# Design review: a nanobody against an ester cyclase

Target, an ester cyclase from the Terrabacteria group (possibly one domain of it): MPDTELERNKAVVRRMVDEVLNEGRLDAIDELYAPALAAGARRWIAPFRASFPDMHMDVVDLIAEGDKVVGRFTCSGTHLGEWLRDAPTGRRFEKVDEVYIFRLRAGRIIHAWGIEDTLGRLEQLGLR

Starting nanobody, numbered sequentially along the chain: QVQLQESGGGLVQAGGSLRLSCAASGTDVSNNWNGWYRQAPGKERELVASILGGDKAFYADSVKGRFTISRDNAKNTVYLQMNSLKPEDTAVYYCAVLSARSRRYPGNGLYWGQGTQVTVSS

Folding the sequences together gives this model.
């Protein structure tokens, strides 16, 4: 039973990556996130997708323990909208590292913390 | 299956105008990012104009005030109006459309046209 829950929790994170981040199905946020977190998730994800509408997140590792999933990801995209007050450059970034720790309850994300290599992304876009 | 076909390029004297067109199929230009890039010989391709959903437009400093991007959703076509052309505008111009994956259009990513030559003589 605990191993089945761990796999279910990893599957929720995979769905968030595939459907919300990669396919842009922002309505799926309401399926995958707890209501209290959903608005915050939209406020983070929607502007990022507006800046990088072709963003693609690859799952490198998913590690589940207890109610947590740790994901190691790489992100690629094209700078097609304003980002951090910089006008779109039309340049690409590739394989920028991101690490997130999600906490889940009843098959929904109830907390997320993470870091991203923003300096690396800026350097690849020629903005640093 | 996204296909973009540019037209409207050609030779023009400095100070003249051209209107580039980009007819799209296999995706909708409405609600998607649309852009015009250019590439002069020996230079990197650069974004010169783009339009994002809600018709917010961005322009490179080198063309601001002279170029206008627009689209006709009914014709599924993106335009670049180029006025007050300078020899420095000489380049191959490429239309680009980001096709977002959806149930109606399964393609995902940035698609390019074949390009149209614009030559501005002094």
């Amino acid at each position: 039973m605990p191993d089945t829950e761990l796999e279910r929790n990893k599957a929720v994170v995979r769905r968030m990556v595939d459907e919300v981040l990669n396919e842009g199905r922002l309505d799926a946020i309401d399926e995958l996130y707890a209501p209290a977190l959903a608005a915050g998730a939209r406020r983070w994800i929607a502007p990022f997708r507006a800046s990088f509408p072709d963003m693609h997140m690859d799952v490198v590792d998913l590690i589940a323990e207890g109610d947590k999933v740790v994901g190691r990801f790489t992100c690629s995209g094209t700078h097609l909208g304003e980002w951090l007050r910089d006008a779109p450059t039309g340049r690409r970034f590739e394989k920028v590292d991101e690490v997130y720790i999600f906490r889940l309850r009843a098959g929904r994300i109830i907390h997320a913390w993470g870091i991203e290599d923003t300096l690396g992304r800026l350097e690849q876009l020629g903005l640093r | 299956q996204v296909q973009l076909q540019e037209s409207g390029g050609g030779l023009v004297q400095a100070g003249g105008s051209l209107r580039l067109s980009c007819a799209a199929s296999g995706t909708d230009v409405s609600n998607n990012w649309n852009g015009w890039y250019r590439q002069a010989p020996g230079k990197e391709r650069e974004l010169v104009a783009s339009i994002l959903g809600g018709d917010k437009a961005f322009y490179a400093d080198s063309v601001k005030g002279r170029f206008t991007i627009s689209r006709d959703n009914a014709k599924n076509t993106v335009y670049l109006q180029m006025n007050s052309l300078k020899p420095e505008d000489t380049a191959v111009y490429y239309c680009a459309v980001l096709s977002a994956r959806s149930r109606r259009y399964p393609g995902n990513g940035l698609y390019w046209g074949q390009g149209t030559q614009v030559t501005v003589s002094s």

All structures and binding outcomes here were computed, and none was measured by experiment.

## 1. Lys56→Leu/Phe58→Ile/Arg101→Lys

In the binder's CDR2, Phe58 rested against target Pro88, while Lys56 had no steady partner. Nor did Arg101 in CDR3. Applied to the starting design, these changes were predicted to disfavor binding, and the start remained the incumbent.

The mutant could not be placed reliably on the target. Losing the ring beside Pro88 may have mattered, but the changes could not be judged separately.

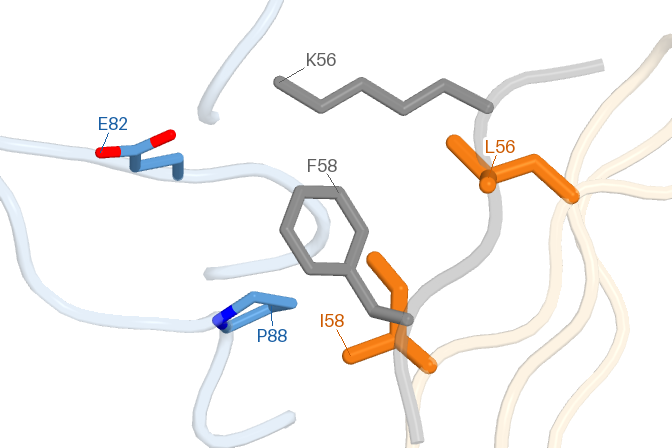
Binder changes Phe58→Ile/Lys56→Leu near target Glu82 and Pro88, with old side chains gray, new ones orange and target residues blue. Dashes in these pictures mark polar contacts in a single prediction; the text goes by what most predictions agree on, which may be fewer bonds.

## 2. Ser50→Asp

Binder Ser50, in CDR2, made no lasting contact with the target. In this binder, Ser50→Asp reduced predicted binding and was dropped.

No dependable pose emerged. Position 50 lay near target Leu80 and Pro88, so a plausible cause was the cost of stripping water from a carboxylate in nonpolar surroundings.

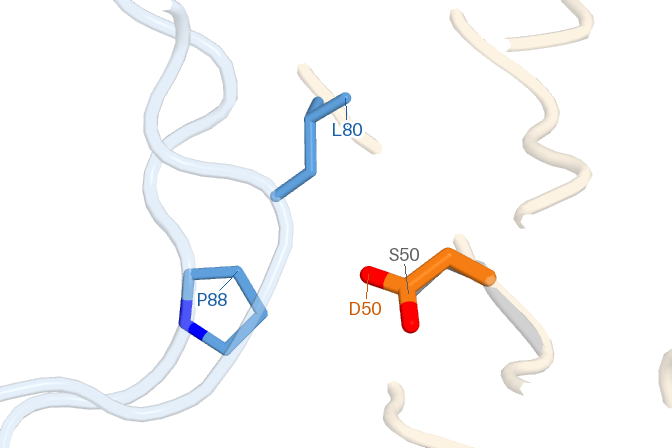
Binder Ser50→Asp, laid onto the earlier design's pose, with target Leu80 and Pro88.

## 3. Ala100→Lys

Ala100, in the binder's CDR3, had no regular contact with the target. Predicted binding with Ala100→Lys improved greatly, and this mutant became the incumbent.

The new lysine sat close to target Arg49, where like charges would ordinarily repel. The modelled contacts therefore did not explain the gain.

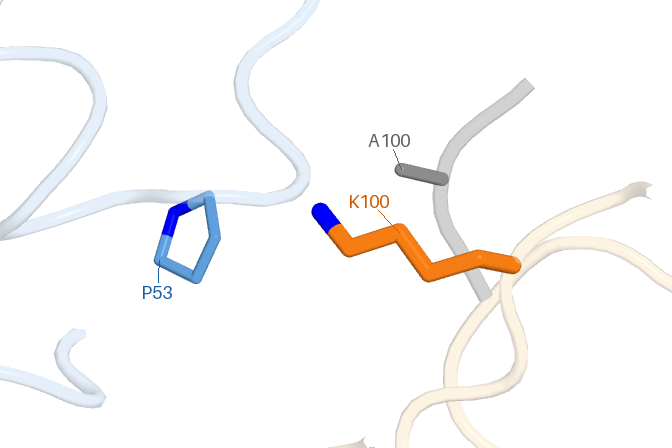
Binder Ala100→Lys beside target Pro53.

## 4. Lys100→Leu

The binder's Lys100 lay near the positive charge of target Arg49. Applied to the incumbent, Lys100→Leu was predicted to disfavor binding strongly, so lysine stayed.

Leucine found no steady partner. Removing the apparent repulsion had not helped, and with both alanine and leucine trailing, the position seemed to favor lysine's charge or reach over nonpolar bulk.

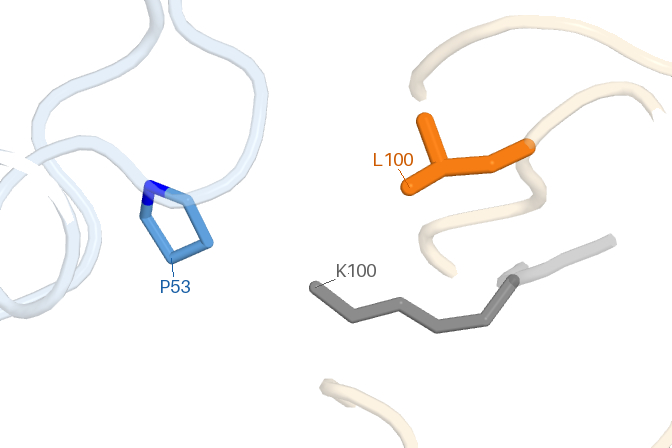
Binder Lys100→Leu beside target Pro53.

## 5. Leu52→Met/Leu98→Met/Lys100→Met

Binder Leu52, in CDR2, grazed target Leu80 and Gly81. In CDR3, Leu98 packed against target Pro53, and Lys100 neighbored target Arg49. In this binder, the three methionines reduced predicted binding and were not kept.

Met52 brushed target Ala50 and Leu80, Met98 lay against target Asp54 and Leu80, and Met100 only skimmed target Arg49 and Pro53. Methionine is long and flexible like lysine but uncharged, so the loss fitted a role for charge at 100, although the other changes could have contributed.

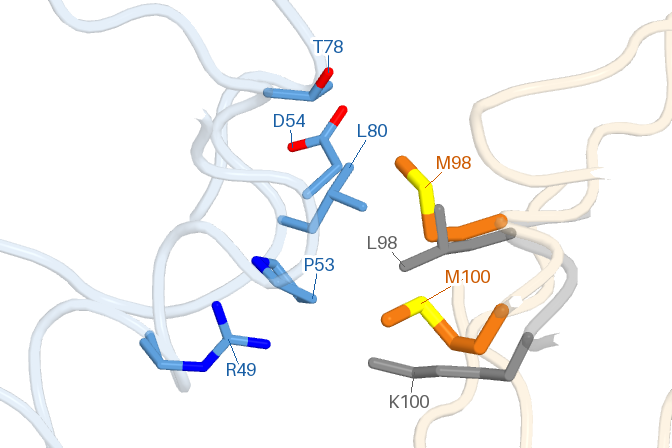
Binder Leu98→Met/Lys100→Met among target Arg49, Pro53, Asp54, Thr78 and Leu80.

## 6. Phe58→Lys

The ring of binder Phe58 covered target Ala87 and Pro88. Predicted binding with Phe58→Lys worsened sharply, and the incumbent stood.

The model could not settle on a pose. Aromatic faces stack well against proline, and a flexible, charged chain was probably a poor substitute on this nonpolar patch.

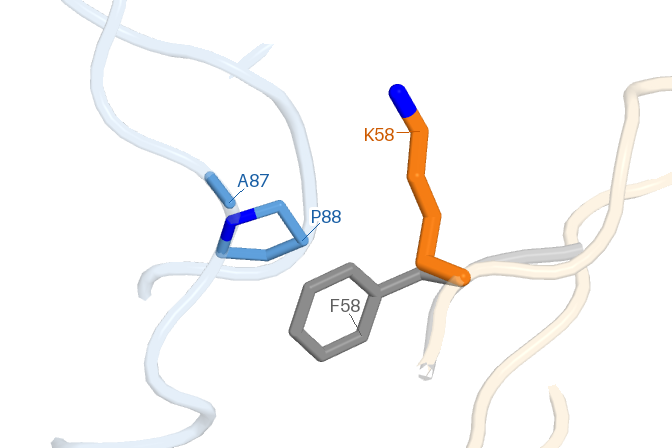
Binder Phe58→Lys, laid onto the earlier design's pose, with target Ala87 and Pro88.

## 7. Trp33→Lys/Leu52→Trp/Leu98→Gln

Binder Trp33, in CDR1, leaned on target Leu80. Binder Leu52 lightly touched target Leu80 and Gly81, and Leu98 met target Pro53. Applied to the incumbent, this combination was predicted to disfavor binding heavily and was discarded.

The mutant's placement was uncertain. Polar side chains at 33 and 98 may have cost hydrophobic packing, and tryptophan may have crowded position 52, but no single change could be blamed.

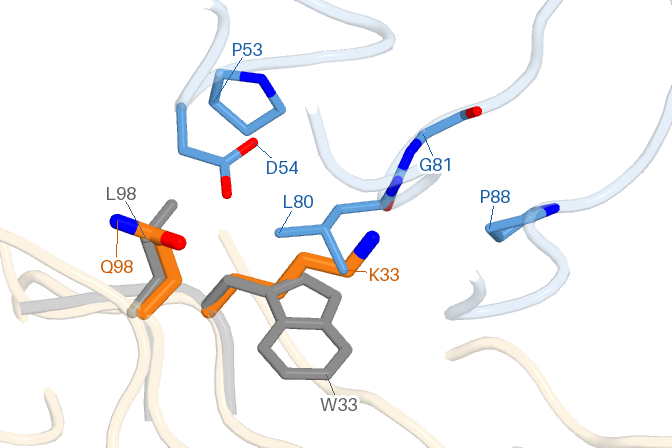
Binder Leu98→Gln/Trp33→Lys, laid onto the earlier design's pose, with target Pro53, Asp54, Leu80, Gly81 and Pro88.

## 8. Phe58→Tyr/Ser102→Glu/Pro106→Gly

Binder Phe58 sat on target Ala87 and Pro88, whereas Ser102 and Pro106 in CDR3 had no steady partners. In this binder, the changes greatly reduced predicted binding, leaving the incumbent in place.

With no trustworthy pose, there were no contacts to explain the loss. Tyrosine preserved the ring, while the other changes added negative charge and backbone freedom to CDR3. Their separate effects were unknown.

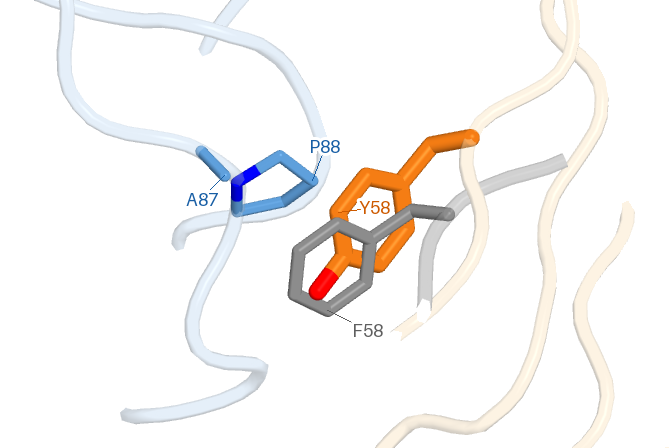
Binder Phe58→Tyr beside target Ala87 and Pro88.

## 9. Asn32→Lys

Asn32, in the binder's CDR1, did not consistently touch the target. Predicted binding with Asn32→Lys improved, and the mutant took over as incumbent.

Lys32 gained no steady contact either, but the pose shifted. Binder Pro106 now packed against target Glu23, and binder Asn108 hydrogen-bonded to the backbone of target Pro53 while resting on Asp54. The benefit appeared indirect, perhaps reflecting longer-range attraction to an acidic surface.

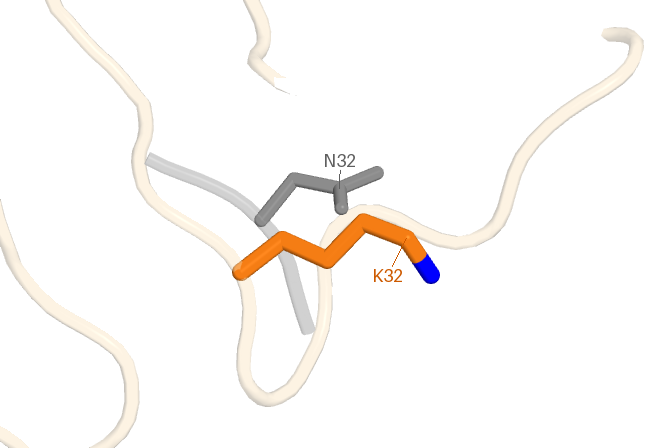
Binder Asn32→Lys, with no target residue close enough to be drawn.

## 10. Phe58→Tyr

Binder Phe58 still lay over target Ala87 and Pro88. Applied to the incumbent, Phe58→Tyr was predicted to be roughly binding-neutral and was not adopted.

Tyrosine packed on the same residues. The shared ring seemed to do the work, with the hydroxyl adding no evident contact.

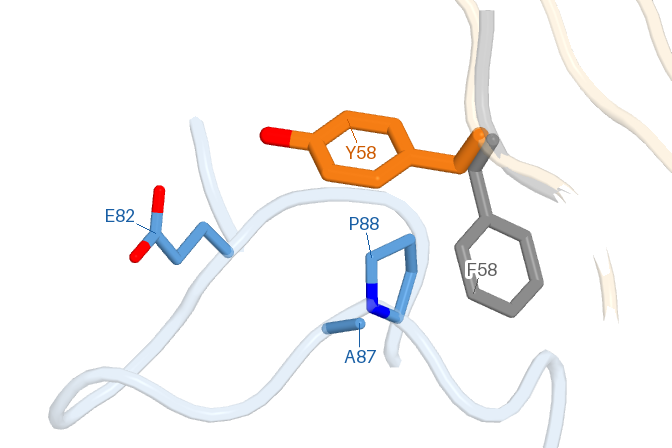
Binder Phe58→Tyr near target Glu82, Ala87 and Pro88.

## 11. Asn108→Lys

In the binder's CDR3, Asn108 hydrogen-bonded to the backbone of target Pro53 and packed against Asp54. In this binder, Asn108→Lys reduced predicted binding, so asparagine was retained.

Lysine only grazed those residues, although binder Leu98 gained packing on target Leu80. The short amide probably offered a hydrogen-bonding geometry that the longer chain could not match, even with an acidic residue nearby.

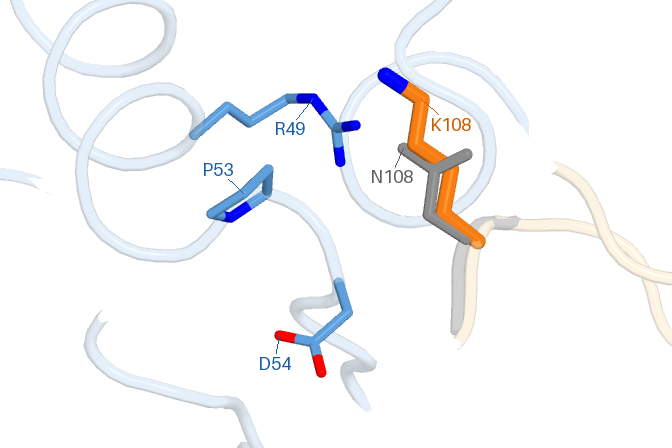
Binder Asn108→Lys near target Arg49, Pro53 and Asp54.

## 12. Phe58→Ile

Binder Phe58 spanned target Ala87 and Pro88. Predicted binding with Phe58→Ile worsened, and the change was set aside.

Isoleucine kept the contact with Pro88 but lost Ala87. Taken with the lysine and tyrosine mutants, this suggested that the patch needed a broad, flat ring and that hydrophobicity alone was insufficient.

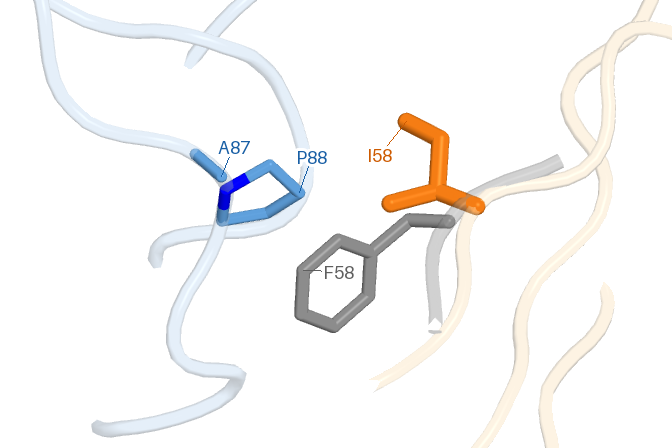
Binder Phe58→Ile beside target Ala87 and Pro88.

## 13. Tyr105→Arg

Tyr105, in the binder's CDR3, made only glancing contact with target His56. Applied to the incumbent, Tyr105→Arg was essentially neutral for predicted binding, and tyrosine stayed.

Arginine packed more fully against the histidine without any clear benefit. In this pose, the position seemed to tolerate either large side chain.

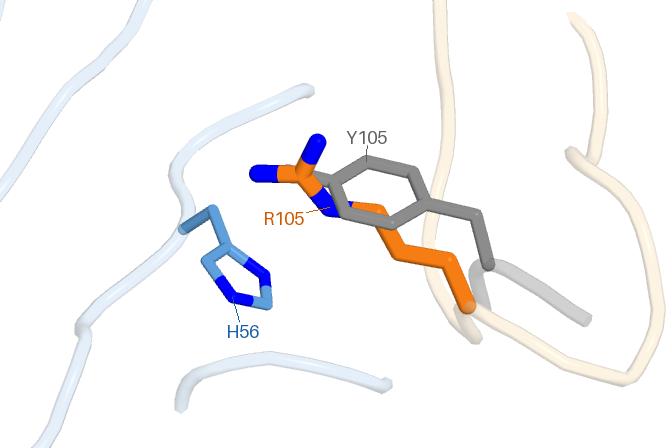
Binder Tyr105→Arg beside target His56.

## 14. Gly53→Pro/Phe58→Tyr/Pro106→Gly

Binder Gly53, in CDR2, had no steady partner. Binder Phe58 rested on target Ala87 and Pro88, and Pro106 on target Glu23. In this binder, the combination boosted predicted binding and became the incumbent.

Tyr58 kept the ring's contacts and also packed against and hydrogen-bonded to target Glu82, which gained a salt bridge with binder Lys56. Binder Gly106 only brushed target Glu23, and the binder's new Pro53 made no steady contact.

The proline may have stiffened CDR2 in a shape suited to Glu82, but it was never tried alone. Tyr58 by itself had been neutral, and Tyr58 with Gly106 had fared poorly in mutant 8, which carried Glu102 and lacked Lys32. The gain could be credited only to the combination in this background.

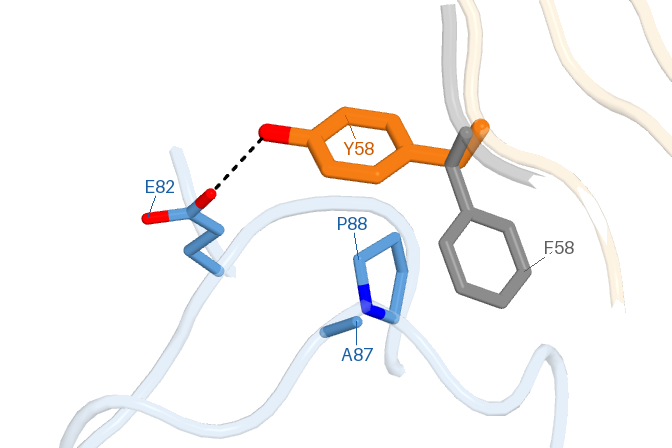
Binder Phe58→Tyr with target Glu82, Ala87 and Pro88.

## 15. Leu98→Asp/Lys100→Tyr/Tyr105→Asp

In the binder's CDR3, Leu98 packed against target Pro53 and Asp54. By now, Lys100 formed a salt bridge with target Glu23, and Tyr105 lay on target Asp18 and Glu19. Predicted binding with these changes worsened severely, and the incumbent held.

No credible pose was found. The mutant removed a positive charge and added negative ones opposite acidic residues, so repulsion was a likely cause, though each change's share was unresolved.

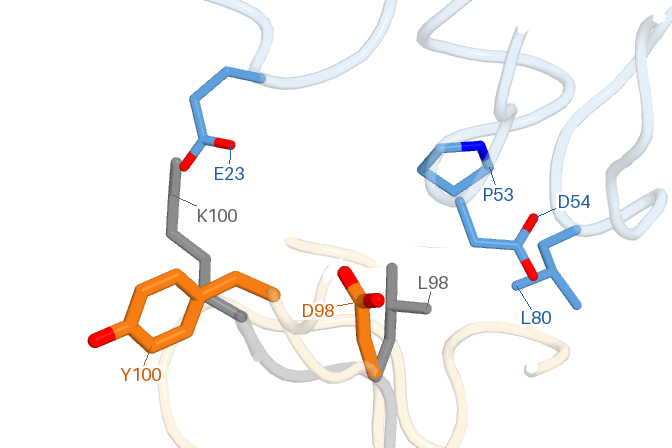
Binder Leu98→Asp/Lys100→Tyr, laid onto the earlier design's pose, with target Glu23, Pro53, Asp54 and Leu80.

## The final design

Mutant 14 was the best overall, carrying Asn32→Lys/Gly53→Pro/Phe58→Tyr/Ala100→Lys/Pro106→Gly. It was predicted to bind far better than the start, and its interface was modelled with confidence.

Final sequence: QVQLQESGGGLVQAGGSLRLSCAASGTDVSNKWNGWYRQAPGKERELVASILPGDKAYYADSVKGRFTISRDNAKNTVYLQMNSLKPEDTAVYYCAVLSKRSRRYGGNGLYWGQGTQVTVSS

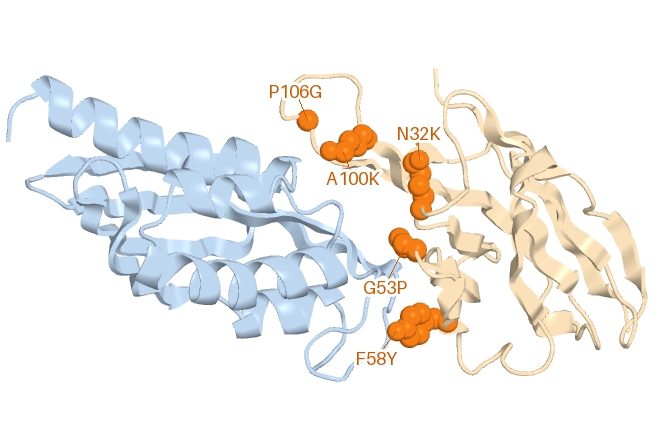
The whole final complex, with the target pale blue, the binder pale orange and side chains that differ from the start as orange spheres.

## What this target wants

The predictions favored an aromatic ring at binder position 58, over target Ala87 and Pro88. Tyrosine there, together with binder Lys56, could also engage target Glu82. Binder Trp33 on target Leu80 and binder Leu98 on target Pro53 and Asp54 supplied further packing, although both were changed only in combinations.

Toward the acidic side of the site, the predictions favored lysine at binder position 100, which ultimately paired with target Glu23, and at 32, which appeared to act indirectly. Binder Tyr105 covered target Asp18 and Glu19, and position 108 favored asparagine for its hydrogen bond to the backbone of target Pro53.

Other contacts came from binder residues that were never varied. In the framework, Tyr37 hydrogen-bonded to the backbone of target Gly90, and Leu47 packed on target Thr89 and Gly90. In CDR3, the Gly107 backbone hydrogen-bonded to target Glu23, and Leu110 rested on target Thr78.

The predictions argued against losing the ring at binder position 58, putting a nonpolar side chain at 100, or swapping the amide at 108 for lysine. Added acidic residues also looked risky: every mutant that introduced one was predicted to bind worse, though only Ser50→Asp was tried alone.